A tyrosine on one of the target's helices, flanked by aliphatic side chains, a cysteine and a lysine, marked the site addressed by this 94-residue helical minibinder. The target was an HTH cro/C1-type domain-containing protein from Catenovulum, possibly a single domain of it. All structures and binding outcomes described here were computed, and none came from an experiment.

Target sequence: MPNDKYQKDIKKLITNTLDITPKQLNSLVELITLTNQFIHDDKDLNRDLSLLEDLSELDVQDNACMAYCLDKLIDKIEKYESTKNLTPNQKLVILMKQTKTKQKELSHIVPQSIISELVNGKRQLTIRHIKEFAQYFKVDPSFFINT

Starting binder sequence: SLTEEEKEEFRKLLKELFEELEGYKLEKHEIIAAALLTLVYYGDVRFGPNAPIDEDAKEVLYETVYEQGKKQGISQEELDEIVEELKERIKKIQ

Here is the predicted structure of the unmutated complex.
Amino acid sequence: MPNDKYQKDIKKLITNTLDITPKQLNSLVELITLTNQFIHDDKDLNRDLSLLEDLSELDVQDNACMAYCLDKLIDKIEKYESTKNLTPNQKLVILMKQTKTKQKELSHIVPQSIISELVNGKRQLTIRHIKEFAQYFKVDPSFFINT
Amino acid sequence: SLTEEEKEEFRKLLKELFEELEGYKLEKHEIIAAALLTLVYYGDVRFGPNAPIDEDAKEVLYETVYEQGKKQGISQEELDEIVEELKERIKKIQ
Repeated sequence: MPNDKYQKDIKKLITNTLDITPKQLNSLVELITLTNQFIHDDKDLNRDLSLLEDLSELDVQDNACMAYCLDKLIDKIEKYESTKNLTPNQKLVILMKQTKTKQKELSHIVPQSIISELVNGKRQLTIRHIKEFAQYFKVDPSFFINT
Repeated sequence: SLTEEEKEEFRKLLKELFEELEGYKLEKHEIIAAALLTLVYYGDVRFGPNAPIDEDAKEVLYETVYEQGKKQGISQEELDEIVEELKERIKKIQ
């Protein structure tokens, strides 16, 4: 398991949740749900941009759970917008950079010579590649498909 | 998926949080909010904020809610409602 900070952060989030009234807690369950939903396309993006506008009007600085939800929403939107116009090959490169994954570490999926061609854009990702890379990098396969 | 070690670590995390909160008389929506928040935060730290919710983590979550809820005297009927709501919320997240 990760370190003691990880446990303390979760404990703080939970205890701040308990300081909220029961009616607000029902709304909080919905907020946690909405802010953690995956953005598949621009329709989802527009939904989340509207939610961000609503949340930005609130003073959330004193509630760790609401601050987490706001941060989660912002990160999700920024990730989607920064990658939505990239080719599948460029998205693979982004994931490798973010996770510091070397081409050799992907050789169990495809030979390294093929990884090199995928990274350089000389070969298109197949459906099999998308499924395998999505599993390895722990992302939804739609991350690669929506350009 | 989680290794057996990762499953035990997540189970221990959930158990410790439920034990810390045992002094409260937890209502259904409090349990749902805490469980859902713990699951998504665990996933963010372990797999990153854009990763799908892990199937093993979901199973550990449901098992632990039942186990700790029964220990705290929550009825089986109420625990079933809590877990069904959690499943619905997690489905929306994915």

In the starting model, binder helix 2 met that tyrosine, Tyr68, through Leu37, Val40, Tyr41 and Asp44. Binder helix 1 ran along the target from Tyr6 to Leu18, and helix 4 lay against target Val29, Thr33 and Asn36. Each mutant was made from, and compared with, the best design so far, called the template.

V40N was predicted to perform better against the target than the starting design. Binder Val40, in helix 2, had packed on target Asn36 and Tyr68, whereas the asparagine only grazed these residues, Ile32 and Lys72. An amide may suit these partly polar surroundings, although such light contact did not establish a cause. The mutant became the template.

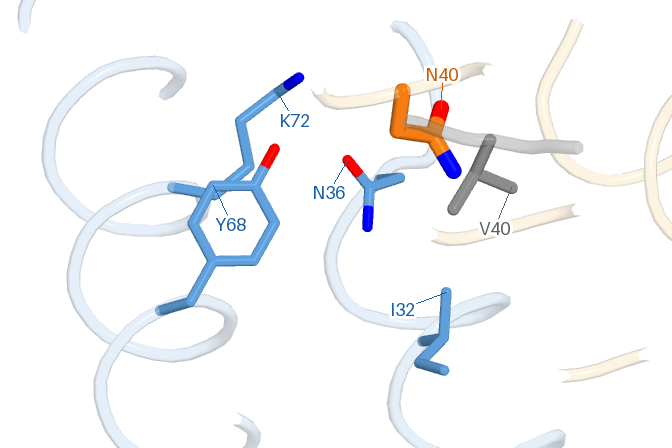
V40N is shown with the old side chain in gray, the new one in orange, and target Ile32, Asn36, Tyr68 and Lys72 in blue. The close-ups each come from a single predicted structure, whose polar contacts are dashed; the discussion ignores those that don't recur across predictions.

The E20V+P52F mutant showed far poorer predicted binding and was dropped. In binder helix 1, Glu20 had rested on target Lys11, while valine merely brushed Ile14 and Leu18. Phe52, in a binder loop, packed on target Lys138 and Val139 and formed a backbone hydrogen bond with Lys138. The pose shifted, and neither change could be blamed alone.

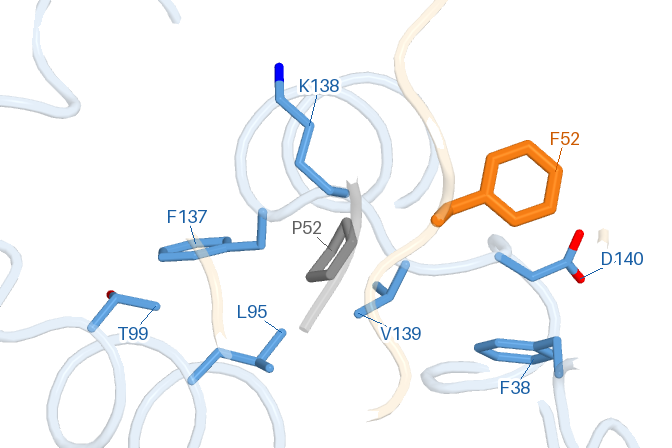
P52F is shown with target residues including Phe137, Lys138 and Val139.

Relative to the template, E55M was expected to bind about the same. Neither glutamate nor methionine at this position in binder helix 3 made lasting contact with the target, and Glu55 was retained.

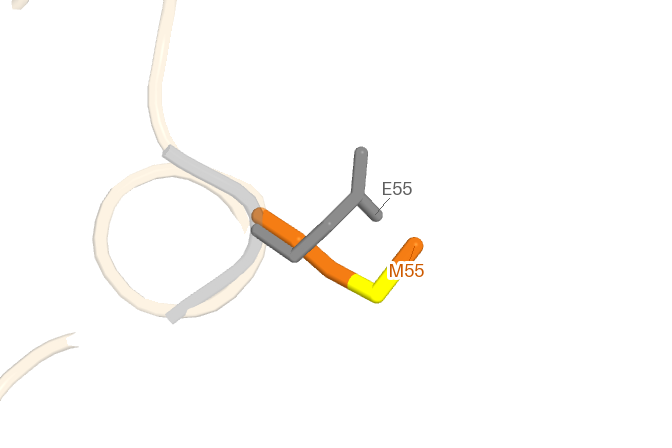
E55M is shown with the old binder laid onto the new pose and no target residue close enough to draw.

For I93R, computed binding was much lower. Ile93, in binder helix 4, had packed on target Thr33 and Asn36, and with arginine the binder could not be placed reliably. A long, charged side chain probably fitted poorly where a compact hydrophobic one had sat, so isoleucine stayed.

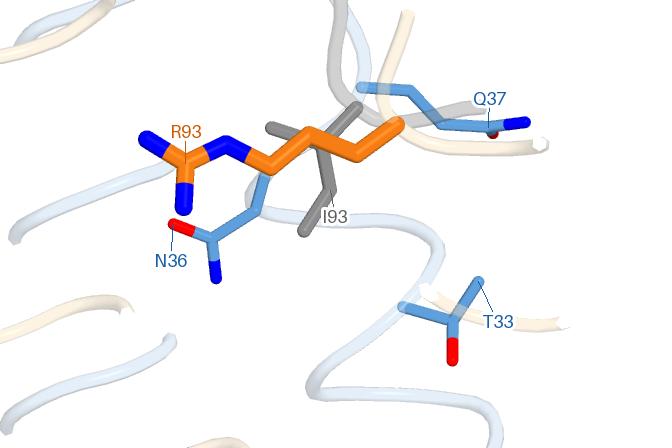
I93R is shown with target Thr33, Asn36 and Gln37.

According to the model, F10Y raised affinity. Neither aromatic residue at this position in binder helix 1 touched the target consistently. Nearby, binder Leu17 gained packing on target Lys11, but the contacts did not explain how the added hydroxyl helped. The template now carried V40N+F10Y.

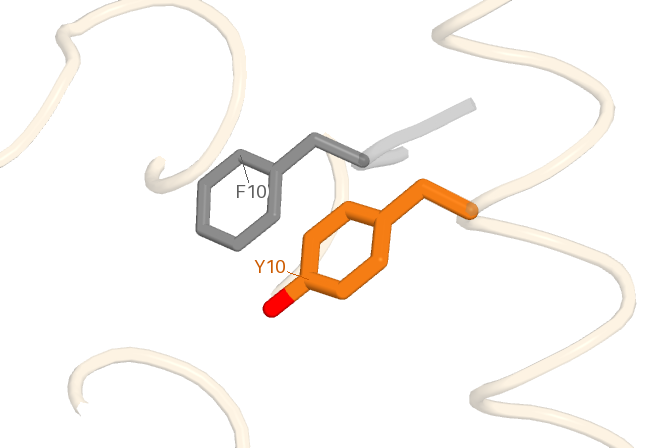
F10Y is shown with no target residue close enough to draw.

Introducing E20Y gave a much looser predicted partner for the target. Binder Glu20 had packed on target Lys11 and formed a salt bridge with it, whereas the uncharged tyrosine only skimmed Thr15. The pose shifted, and binder His29 lost its hold on target Ile20 and Thr21. The charge pair may have kept helix 1 in register, and the glutamate was kept.

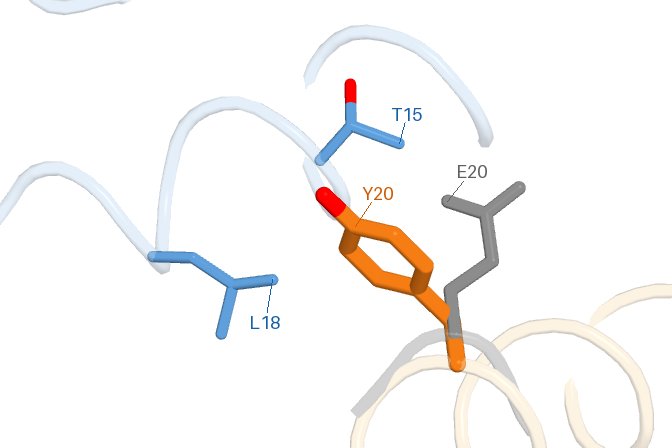
E20Y is shown with target Thr15 and Leu18, the old binder laid onto the new pose.

L37A performed far worse than the template in the prediction. Leu37, in binder helix 2, had reached into a largely nonpolar patch formed by target Thr17, Leu28, Cys65 and Tyr68. Alanine yielded no dependable pose, probably because a methyl group left that space unfilled, and was rejected.

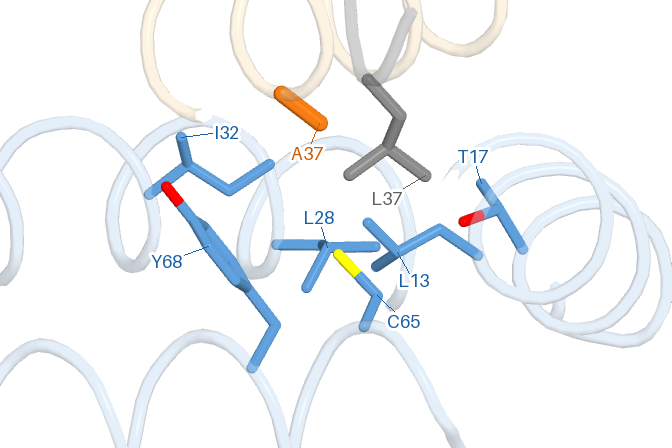
L37A is shown with target residues including Thr17, Leu28, Cys65 and Tyr68.

The E20Y+A33I mutant showed poorer modelled binding and was set aside. Binder Tyr20 packed on target Lys11 without a salt bridge, and the pose again shifted, detaching binder His29 from target Ile20 and Thr21. In binder helix 2, Ala33 had touched target Thr17, while isoleucine reached Leu25, Leu28, Val29 and Ile32. The loss was smaller than with E20Y alone, suggesting that this hydrophobic packing partly compensated.

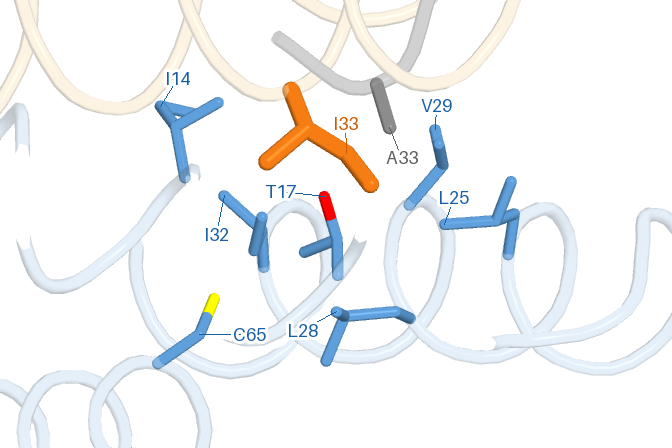
A33I is shown with target residues including Leu25, Leu28, Val29 and Ile32.

Compared with the template, L37Q was expected to bind worse. The binder's glutamine still reached target Cys65 and Tyr68, but exchanged Thr17 and Leu28 for Leu13 and Ile32 as the pose shifted. It fared less badly than alanine, which suggested that bulk mattered here and that nonpolar bulk served best. Leu37 remained.

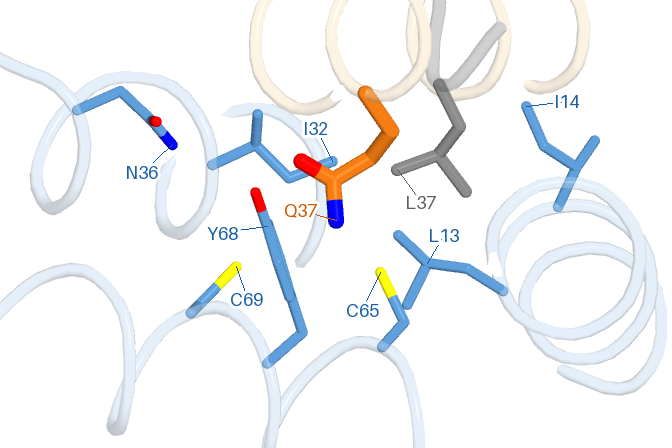
L37Q is shown with target residues including Leu13, Ile32, Cys65 and Tyr68.

For E9Q+A51M, predicted binding held steady. Glu9, in binder helix 1, had grazed the target's N-terminus, and glutamine made no persistent contact. In the binder loop, Ala51 had brushed target Thr99, while methionine packed on Leu95, Phe137 and Val139. The added packing came with no net benefit, and neither change was kept.

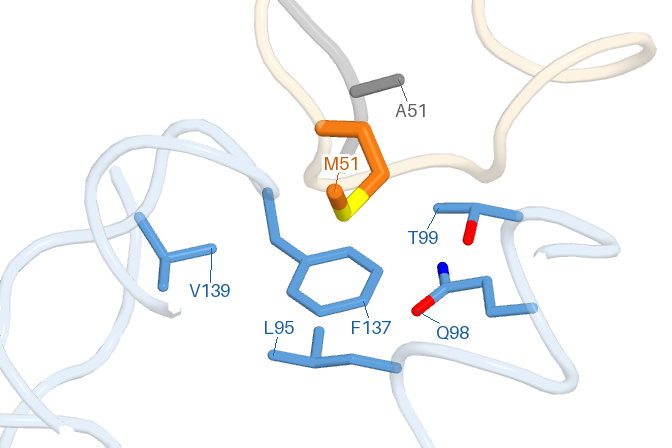
A51M is shown with target residues including Leu95, Phe137 and Val139.

In the model, A33I+R89Y increased affinity. Binder Ile33 packed on target Ile20, Leu25 and Leu28 in place of alanine's contact with Thr17. Tyr89, in binder helix 4, preserved arginine's packing on target Leu25 and Val29 and its hydrogen bond to Asn26. Fuller coverage of this hydrophobic surface was a plausible cause, although neither change was tested alone. Both joined the template.

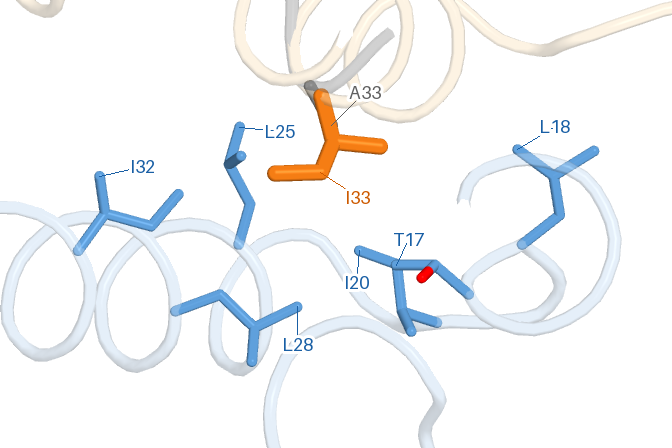
A33I is shown with target residues including Ile20, Leu25 and Leu28.

With N40A, the binder became a far weaker partner in the calculation. In this template, binder Asn40 made hydrogen bonds to target Asn36 and Tyr68, whereas alanine only packed on Tyr68. Since valine had also been inferior to asparagine, the position appeared to reward hydrogen bonding over nonpolar contact. Asn40 was retained.

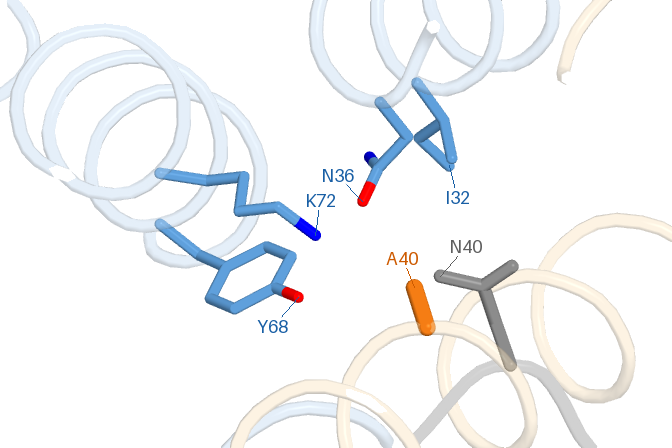
N40A is shown with target Ile32, Asn36, Tyr68 and Lys72.

Y42T was predicted to perform far worse than the template. Tyr42, in binder helix 2, had packed on target Tyr6, and the threonine mutant had no well-defined pose. The short, branched side chain probably could not replace the aromatic contact and may also have weakened the helix. The tyrosine stayed.

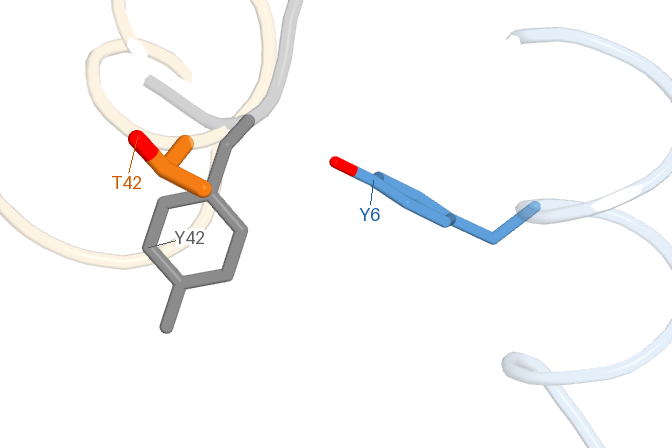
Y42T is shown with target Tyr6, the mutant laid onto the earlier design's pose.

The I33P mutant showed much poorer computed binding and was discarded. Binder Ile33 had lain against target Ile20, Leu25 and Leu28, but proline met Ile32, Tyr68 and Cys69 in a different pose. Proline lacks the backbone amide hydrogen that a helix uses, so it probably distorted helix 2.

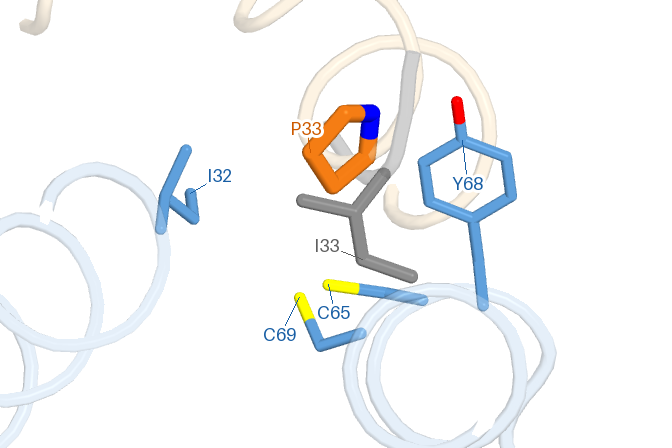
I33P is shown with target Ile32, Cys65, Tyr68 and Cys69, the old binder laid onto the new pose.

Relative to the template, E9L+I32F was expected to bind worse. Binder Leu9 gained a contact with target Met1, and Phe32, in binder helix 2, packed on target Val29 where isoleucine had met Leu25. Binder His29 and Glu30 lost their hydrogen bonds to the target backbone at Ile20 and Asp19. The bulkier ring may have disturbed these neighbors, but the changes were not separated, and both were dropped.

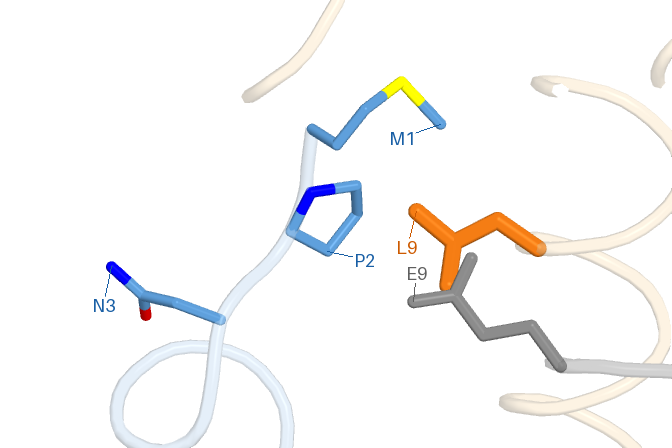
E9L is shown with target Met1, Pro2 and Asn3.

For L13F, predicted binding was lower. Leu13, in binder helix 1, had packed on target Tyr6 and Gln7, with a backbone hydrogen bond to Gln7. Phenylalanine lay on Met1, Gln7 and Ile10 instead, while binder Ala34 and Leu37 lost target Ile14. The larger ring may have loosened the adjacent packing, and leucine was kept.

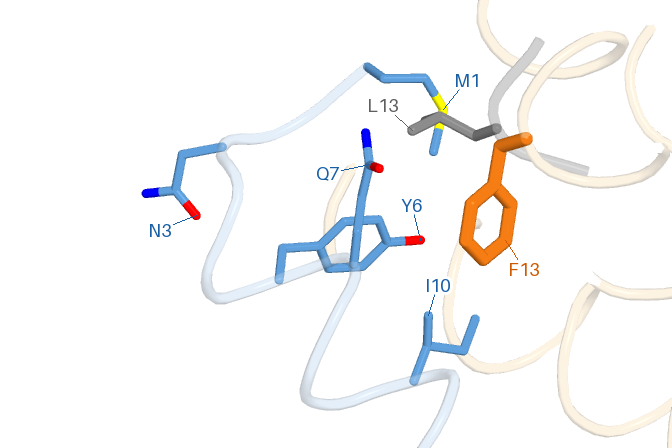
L13F is shown with target residues including Met1, Tyr6, Gln7 and Ile10.

According to the model, E16Q sharply reduced affinity. Glu16, in binder helix 1, had hardly reached target Gln7, whereas glutamine hydrogen-bonded to it and packed on Ile10. However, the pose shifted, and binder Leu17 and Glu20 lost their packing on target Lys11. The new contacts may have come at the expense of the helix's placement, and the change was not adopted.

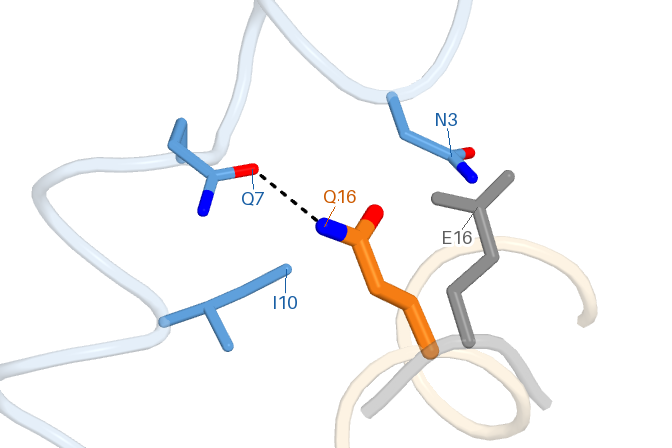
E16Q is shown with target Asn3, Gln7 and Ile10, the old binder laid onto the new pose.

The best design was therefore F10Y+A33I+V40N+R89Y. It was predicted to bind far better than the starting design, with a confidently modelled interface.

Final binder sequence: SLTEEEKEEYRKLLKELFEELEGYKLEKHEIIIAALLTLNYYGDVRFGPNAPIDEDAKEVLYETVYEQGKKQGISQEELDEIVEELKEYIKKIQ

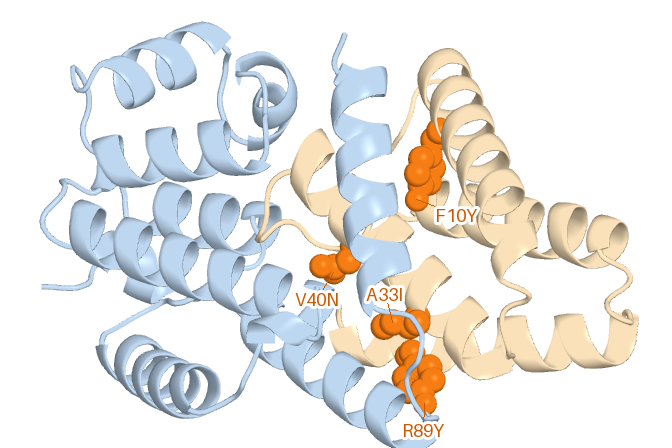
The final complex is shown with the target in pale blue, the binder in pale orange, and side chains that differ from the start as orange spheres.

Overall, the predictions favored a binder whose helix 2 filled the target's hydrophobic surface, with leucine at position 37 against target Cys65 and Tyr68, and isoleucine at 33 against target Leu25 and Leu28, the latter adopted together with binder Tyr89. They also favored an aromatic ring at binder position 42 and leucine at 13 on target Tyr6, and a compact hydrophobic residue at 93. The preferred polar partners were binder Asn40 for target Asn36 and Tyr68, and binder Glu20 for target Lys11. Binder Tyr10 and Glu16 were preferred despite little direct contact.

The predictions disfavored small or polar residues at binder position 37, alanine at 40, threonine at 42, proline at 33, arginine at 93, phenylalanine at 13, and neutral replacements for Glu16 or Glu20. Added contacts at the edge of the site brought no predicted gain in the mutants that made them, and every mutant that shifted the pose was predicted to bind less well.